# Editing a minibinder against a monooxygenase family protein

The target, an antibiotic biosynthesis monooxygenase family protein from Actinomycetes: MRGGWYRVAAEFHAAGNDSGDGPGITFVNAFELPVERIEEYLPHWLGHAELISKAPGFRDNRLHRAVDADTRFQLVDIAHWDSAEAWRAAADDPSFQQRLSDSPEFAIANPALFRVAAAF

The starting design, a 94-residue minibinder: GVDPADLGLTVQILEDPDGRPVLVVRPGDDVFEQYPPEDPDEPPLDAAAEARRAGLTLRQARVLVAMVRTFRRDARRLSAEELHREIRRALRRL

This is the structural model for those sequences.
């Protein structure tokens, strides 16, 4: 299944007072992992998020946990950035890349950048 | 017709660089996220079940189900702008 309900499990917000005035870009990372290993994975995600939340152009992210155990993506990170360039610079940072290389292999990431094509 | 914002539903259609859309519906902090279906046999949503599951009013759940049904039907063949229009049409019929 590629659709379903999610609840916010963790979130980070940029330190500034400005939540971004322009449209920005939306980053979505959908994780495939066994439901019984979510609690084991969460600290790794939190470490990654804490580091990347300090990067220039970061606005916010929210990690979502699937309500249903039979959903393919048990965790989904939805994040907002000033631009694709800001996201790419942060993602390519050597310190962040080192943290990613330490991640457990059982969590398979499916990252993509999205534009908001409609909001209503 | 029905405007989702009047029921406290925030709705977005996201689009990746390949033109693949995702429907995102938030009645609050929770989110319903729908990707284009890969399996044509995905079970249909039931409004009463979704209302119980996510603590929605039945009216909120009916709006959600209408949007998801339209999205599932059309996501593989329509652009995000066309999907938006089709979803608006479906909501006017409620």
């Amino acid at each position: 299944m590629r659709g379903g309900w999610y609840r916010v499990a963790a979130e980070f917000h940029a330190a500034g007072n400005d939540s971004g005035d322009g449209p920005g870009i939306t980053f979505v990372n959908a994780f495939e992992l066994p439901v019984e290993r979510i609690e084991e994975y969460l600290p790794h995600w939190l470490g990654h998020a804490e580091l990347i939340s300090k990067a220039p152009g970061f606005r916010d992210n929210r990690l979502h946990r699937a309500v249903d155990a039979d959903t393919r993506f048990q965790l989904v990170d939805i994040a907002h950035w000033d631009s694709a360039e800001a996201w790419r610079a942060a993602a390519d940072d050597p310190s962040f890349q080192q943290r990613l290389s330490d991640s457990p292999e059982f969590a398979i990431a499916n990252p993509a950048l999205f534009r908001v094509a409609a909001a209503f | 017709g029905v405007d989702p914002a009047d029921l406290g539903l925030t709705v977005q259609i996201l689009e990746d660089p390949d033109g693949r859309p995702v429907l995102v519906v938030r009645p609050g902090d929770d989110v319903f996220e729908q990707y284009p279906p890969e399996d044509p046999d995905e079970p249909p949503l039931d409004a009463a079940a979704e209302a119980r599951r996510a603590g929605l009013t039945l009216r909120q759940a009916r709006v959600l189900v209408a949007m998801v049904r339209t999205f599932r039907r059309d996501a593989r063949r329509l652009s995000a702008e066309e999907l938006h229009r089709e979803i608006r049409r479906a909501l006017r019929r409620l």

The site lay mostly along the target's two end strands. Binder strand 1 paired with target R115 to F120, and helix 3 covered target A118 and F120. Binder strand 3 paired with target G4 and Y6, while helices 1 and 2 met target W5. From strand 2, binder R26 hydrogen-bonded to target H64.

Every structure here was a model, and every outcome a prediction rather than a measurement. Each round edited the best design so far, called the parent.

## Strand 1 and its neighbours

Round 1, E15->R + P27->G, left computed binding about level. Position 15 kept its backbone hydrogen bond to target R115 but traded the salt bridge there for packing on target A117, and the glycine gave up the proline's contact with target W5. Neither lost contact seemed essential, and the starting design remained the parent.

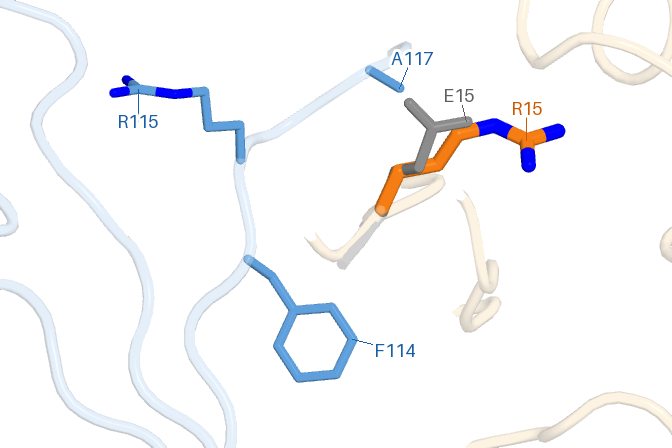
E15->R beside target F114, R115 and A117, with the old side chain gray, the new one orange and target residues blue. In every panel, a dashed line is a polar contact in that particular model; some don't hold up in repeat predictions, and the text doesn't count them.

In round 2, A80->R + R88->P performed much like the parent in silico and was not kept. Both edits were in helix 3. The arginine reached target A117, which alanine had only grazed, but brought a positive charge near target R115, perhaps cancelling the benefit. P88 still lay against target F120.

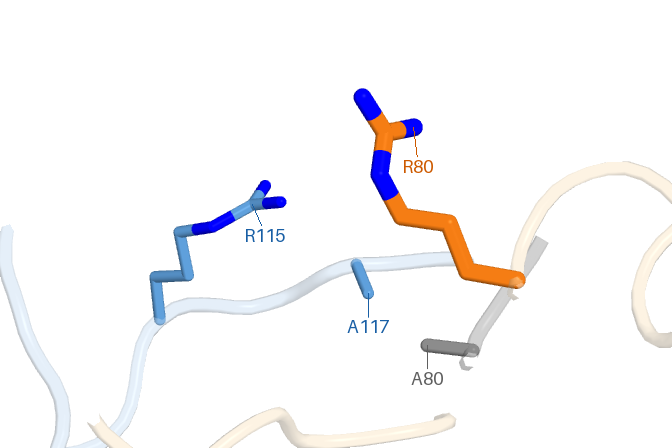
A80->R with target R115 and A117.

With V11->F + R26->S, in round 3, computed binding went down sharply. The serine lost the hydrogen bond to target H64. F11 kept its hold on target F120, but binder I13 and H84 lost theirs, so the larger ring may have crowded its neighbours.

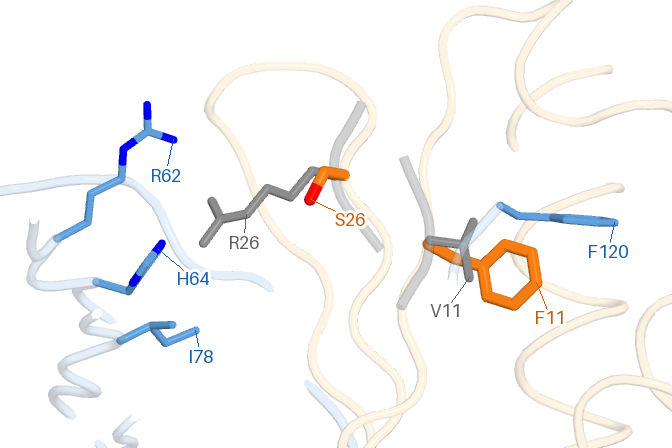
V11->F and R26->S with target R62, H64, I78 and F120.

Round 4, I13->Y + A54->F, underperformed badly in silico. Y13 retained the isoleucine's contacts with target A117, A118 and F120, while F54, in helix 1, added target V67 to its packing on W5. The contacts did not explain the drop.

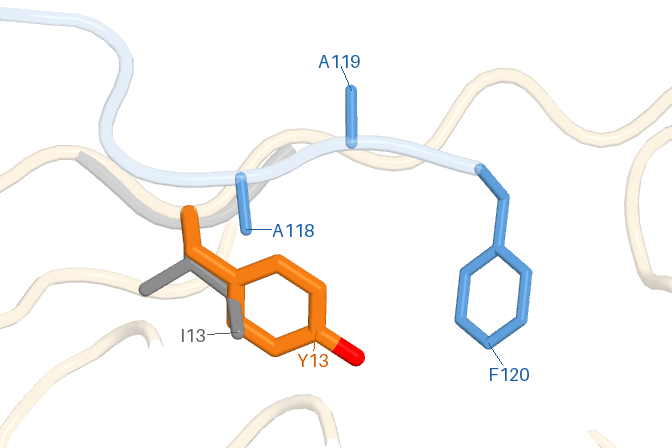
I13->Y with target A118, A119 and F120.

Round 5 brought L9->F + A80->K, which was predicted to weaken binding. The loop residue at 9 lost its faint touch on target F120, while K80 packed on target A117. Since a positive side chain at 80 had been tolerated in round 2, charge alone was an unlikely explanation.

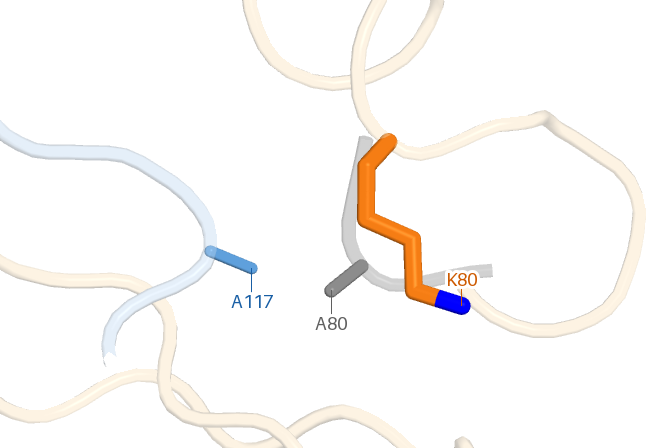
A80->K with target A117.

In round 6, E15->V + A80->P sent computed binding up, and this design became the parent. V15 kept the backbone bond to target R115 without the salt bridge, and both new side chains packed on target A117. Valine suits a strand, and two compact nonpolar residues plausibly made a good cover for that small alanine, though their contributions could not be separated. Binder D29 also gained a salt bridge to target R62.

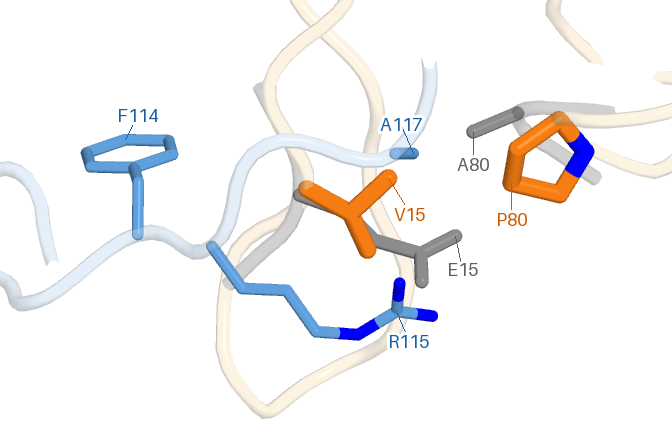
E15->V and A80->P with target F114, R115 and A117.

## Around target W5 and H64

Round 7, R53->N + H84->F, underperformed the new parent in silico. In helix 1, asparagine kept a backbone hydrogen bond to target R7 but lost the arginine's packing on target W5 and its salt bridge to target D68. F84 covered target A118 and F120 as histidine had, making the shorter reach at 53 the more visible loss.

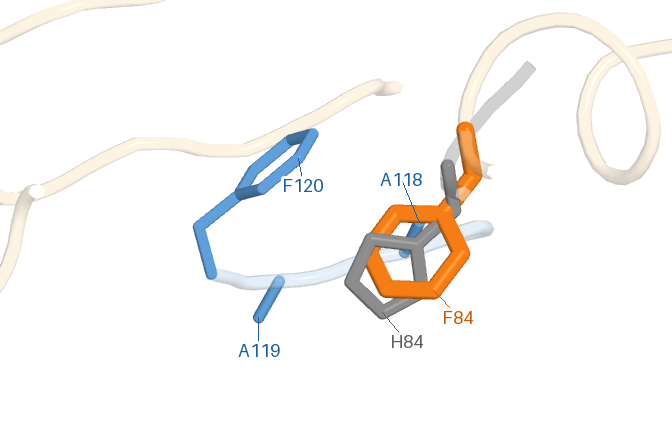
H84->F with target A118, A119 and F120.

For R26->V + F32->V, in round 8, computed binding fell steeply. V26 no longer reached target H64, and V32, in strand 3, stayed on target W5 but left G4. As in round 3, a large drop accompanied the removal of R26, even though that arginine sat near the like charge of target R62.

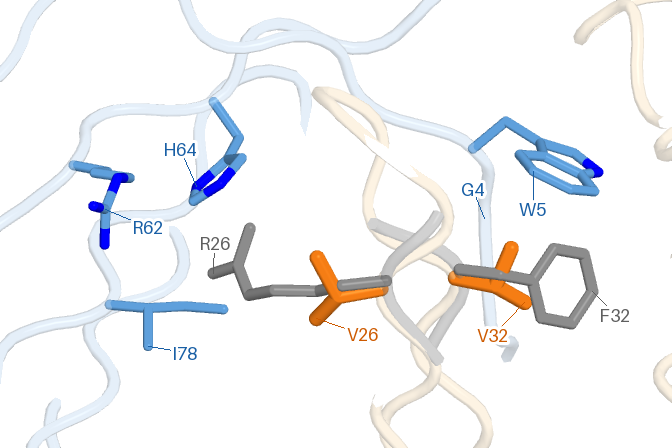
F32->V and R26->V with target G4, W5, R62, H64 and I78.

Round 9, L14->Q + R26->L, was predicted to weaken binding greatly. The more polar Q14 still lay on target F114 and V116 but lost T26. Leucine at 26 could not hydrogen-bond to target H64 and made no lasting contact. The recurring pattern suggested that R26 mattered, although it was never edited alone.

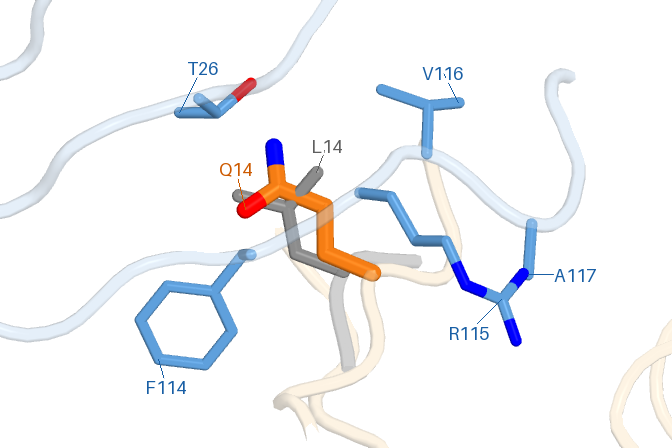
L14->Q with target T26, F114, R115, V116 and A117.

In round 10, F32->G + E33->L made little difference to computed binding, so the parent stayed. Glycine gave up nearly all the ring's packing on target G4 and W5. L33 kept the backbone bond to target G4 and settled against target Y6, V76 and I78. That nonpolar patch suited leucine better than glutamate, and the gain may have offset the missing ring.

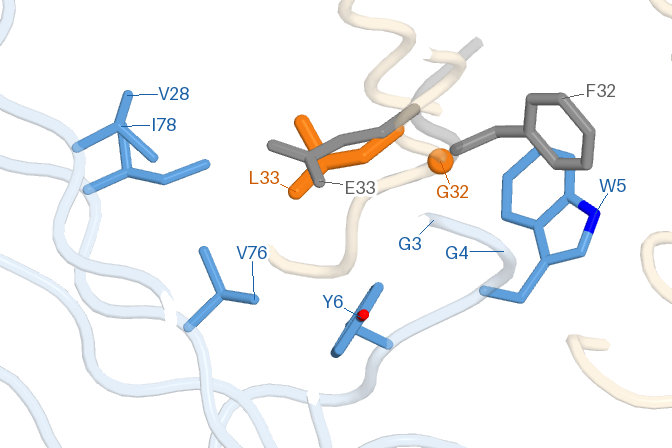
E33->L and F32->G with target G3, G4, W5, Y6, V28, V76 and I78.

## Target F120 and the strand edges

With V11->K + D30->S, in round 11, the design did far worse in silico, and no reliable bound arrangement emerged. In the parent, V11 had packed on target F120 and the loop residue D30 had formed a salt bridge with target R7. Adding a charge at the first site or removing one at the second could each have been costly.

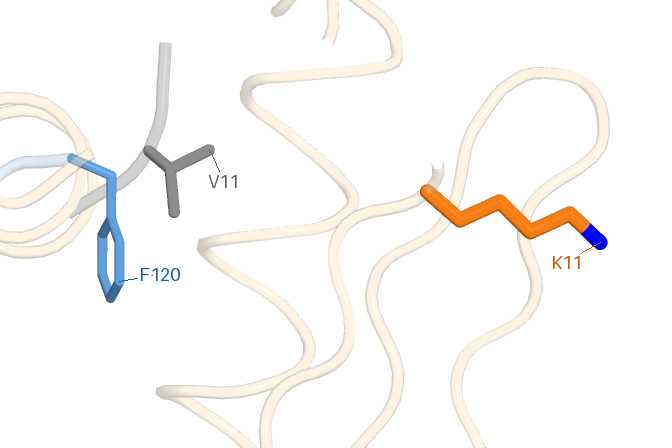
V11->K near target F120, with the variant laid onto the parent's pose.

Computed binding went down in round 12, with V11->L + L64->A. L11 still met target F120, and binder A64, in helix 2, still met target W5, though with less side chain to offer. Elsewhere, binder R26 lost its bond to target H64, suggesting that the effects had spread beyond the edited positions.

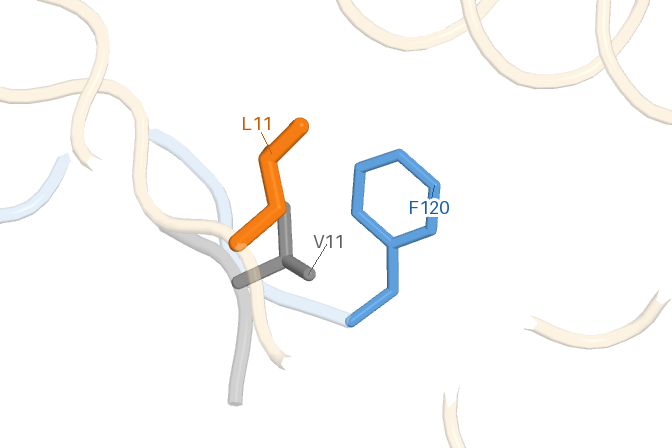
V11->L with target F120.

Round 13, P4->W + E38->W, fell far below the parent in silico. Both were loop edits. Binder W4 lay on target F120 as proline had, and position 38 had no stable target contact before or after. The added bulk found no new partner, while binder D29 lost its salt bridge to target R62; the size of the drop remained unexplained.

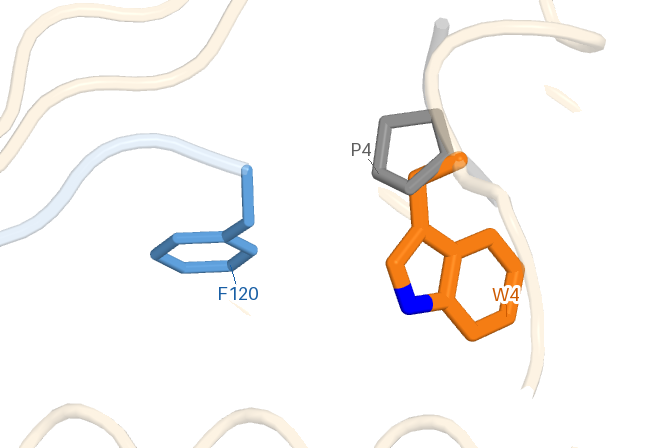
P4->W with target F120.

In round 14, E33->D + L64->H was predicted to weaken binding. Aspartate, a poor strand former, lost the backbone bond to target G4, which may have loosened the pairing. The binder's new histidine still touched target W5, but with a more polar ring in place of leucine.

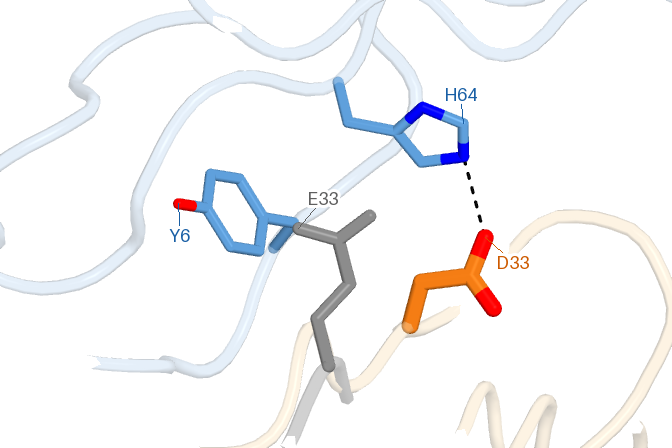
E33->D with target Y6 and H64, with the old binder laid onto the new pose.

Round 15, V15->F + P80->L, drove computed binding far down and yielded no trustworthy complex. Both residues that had covered target A117 were enlarged at once. Long, flexible arginine had been tolerated at either position, so two bulky hydrophobic groups may have competed for the same space.

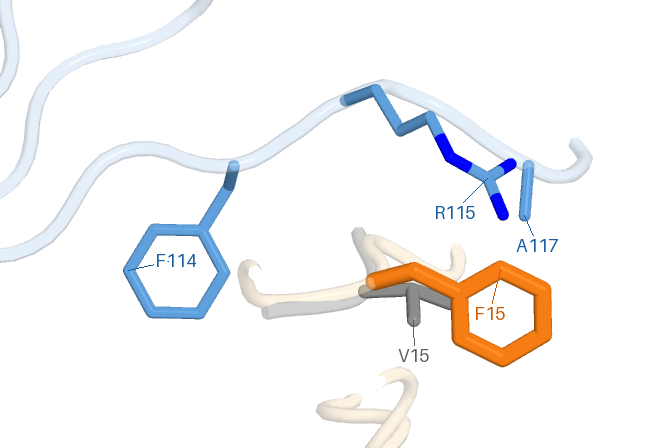
V15->F with target F114, R115 and A117.

In round 16, V11->I + D16->F underperformed by a wide margin in silico. I11 kept the contacts with target F120, and F16, further along strand 1, added target A112 to its packing on F114. Yet binder Q12 left target V116, and binder R26 again lost target H64. Even this conservative replacement of V11 came with a loss, though F16 could have been responsible.

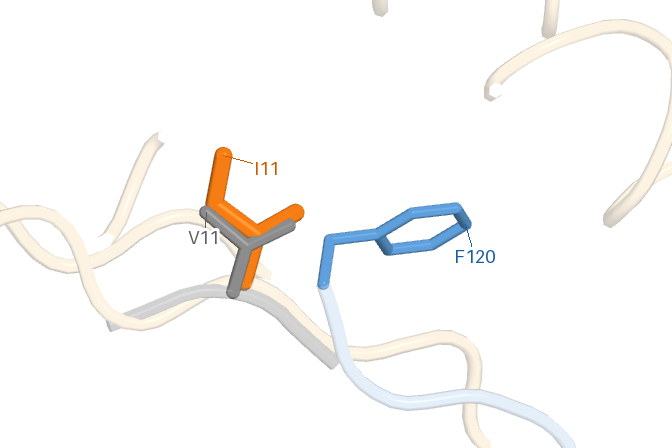
V11->I with target F120.

## Strand 3, the helices and their surroundings

Round 17, E33->V + H84->R, outperformed the parent in silico and replaced it. V33 kept the backbone bond to target G4 and added packing on target Y6, while binder Q34 and Y35 gained hydrogen bonds to the backbone of target R2. R84 covered target A118 and F120 as histidine had. A strand-favouring, nonpolar residue at 33 fitted the earlier results with leucine and aspartate, but R84 may have shared the credit.

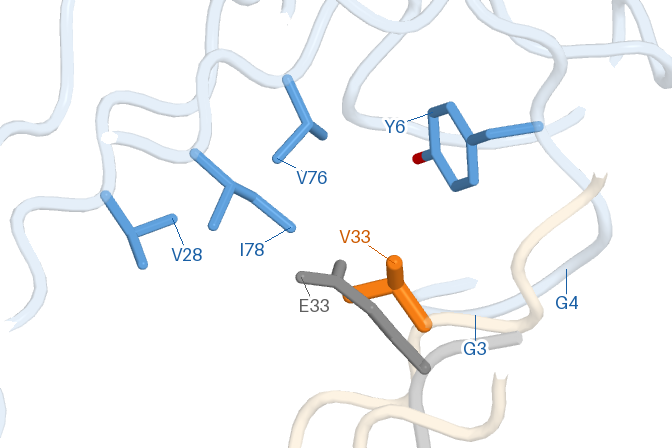
E33->V with target G3, G4, Y6, V28, V76 and I78.

With R20->D + V65->E, in round 18, computed binding went down. Position 20, in strand 2, only brushed target F114 either way, and position 65, in helix 2, had no steady contact with the target. Binder E50 and R53 nevertheless lost target W5, so the added negative charge may have acted indirectly through the binder's fold.

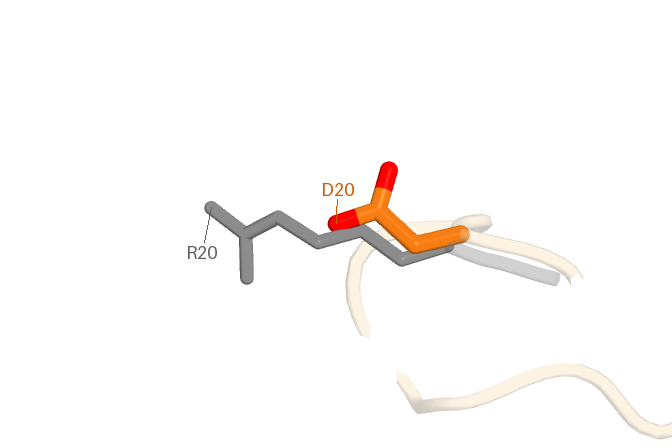
R20->D, with no target residue close enough to be drawn.

Round 19, I13->W + R53->E, was predicted to weaken binding. W13 packed on target A117 and F120 but lost the backbone bond to target A118, and binder V11 lost its own to F120, as though the large ring had pried the strands apart. E53 also gave up the arginine's packing on target W5.

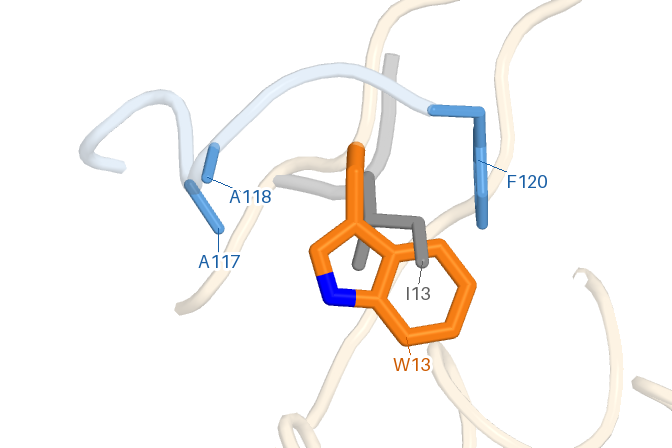
I13->W with target A117, A118 and F120.

## The whole interface

The best design came from round 17 and carried E15->V + A80->P + E33->V + H84->R. It far outperformed the starting design in silico, with a confidently modelled interface.

Its sequence: GVDPADLGLTVQILVDPDGRPVLVVRPGDDVFVQYPPEDPDEPPLDAAAEARRAGLTLRQARVLVAMVRTFRRDARRLSPEELRREIRRALRRL

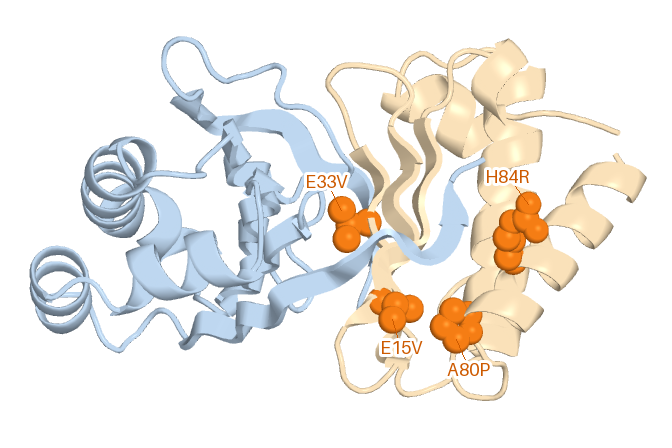
The final complex, with the target pale blue, the binder pale orange and side chains that differ from the start as orange spheres.

## What this target wants from a binder

The predictions favoured backbone pairing with both end strands of the target, supported by modest nonpolar side chains. On one side, that meant binder V11 and I13 against target F120 and A118, with V15 on target A117, P80 nearby and R84 over target A118 and F120. On the other, it meant V31 and V33 against target Y6, with binder F32, R53, A54 and L64 around target W5. They also favoured keeping the long, hydrogen-bonding R26 facing target H64, whereas the salt bridge to target R115 was dispensable.

The models disfavoured designs that replaced V11 or R26, put aromatic rings at 13, enlarged 15 and 80 together, placed aspartate at 33, or swapped R53 or L64 for shorter or more polar residues. Because the edits came in pairs, each of these preferences remained an inference.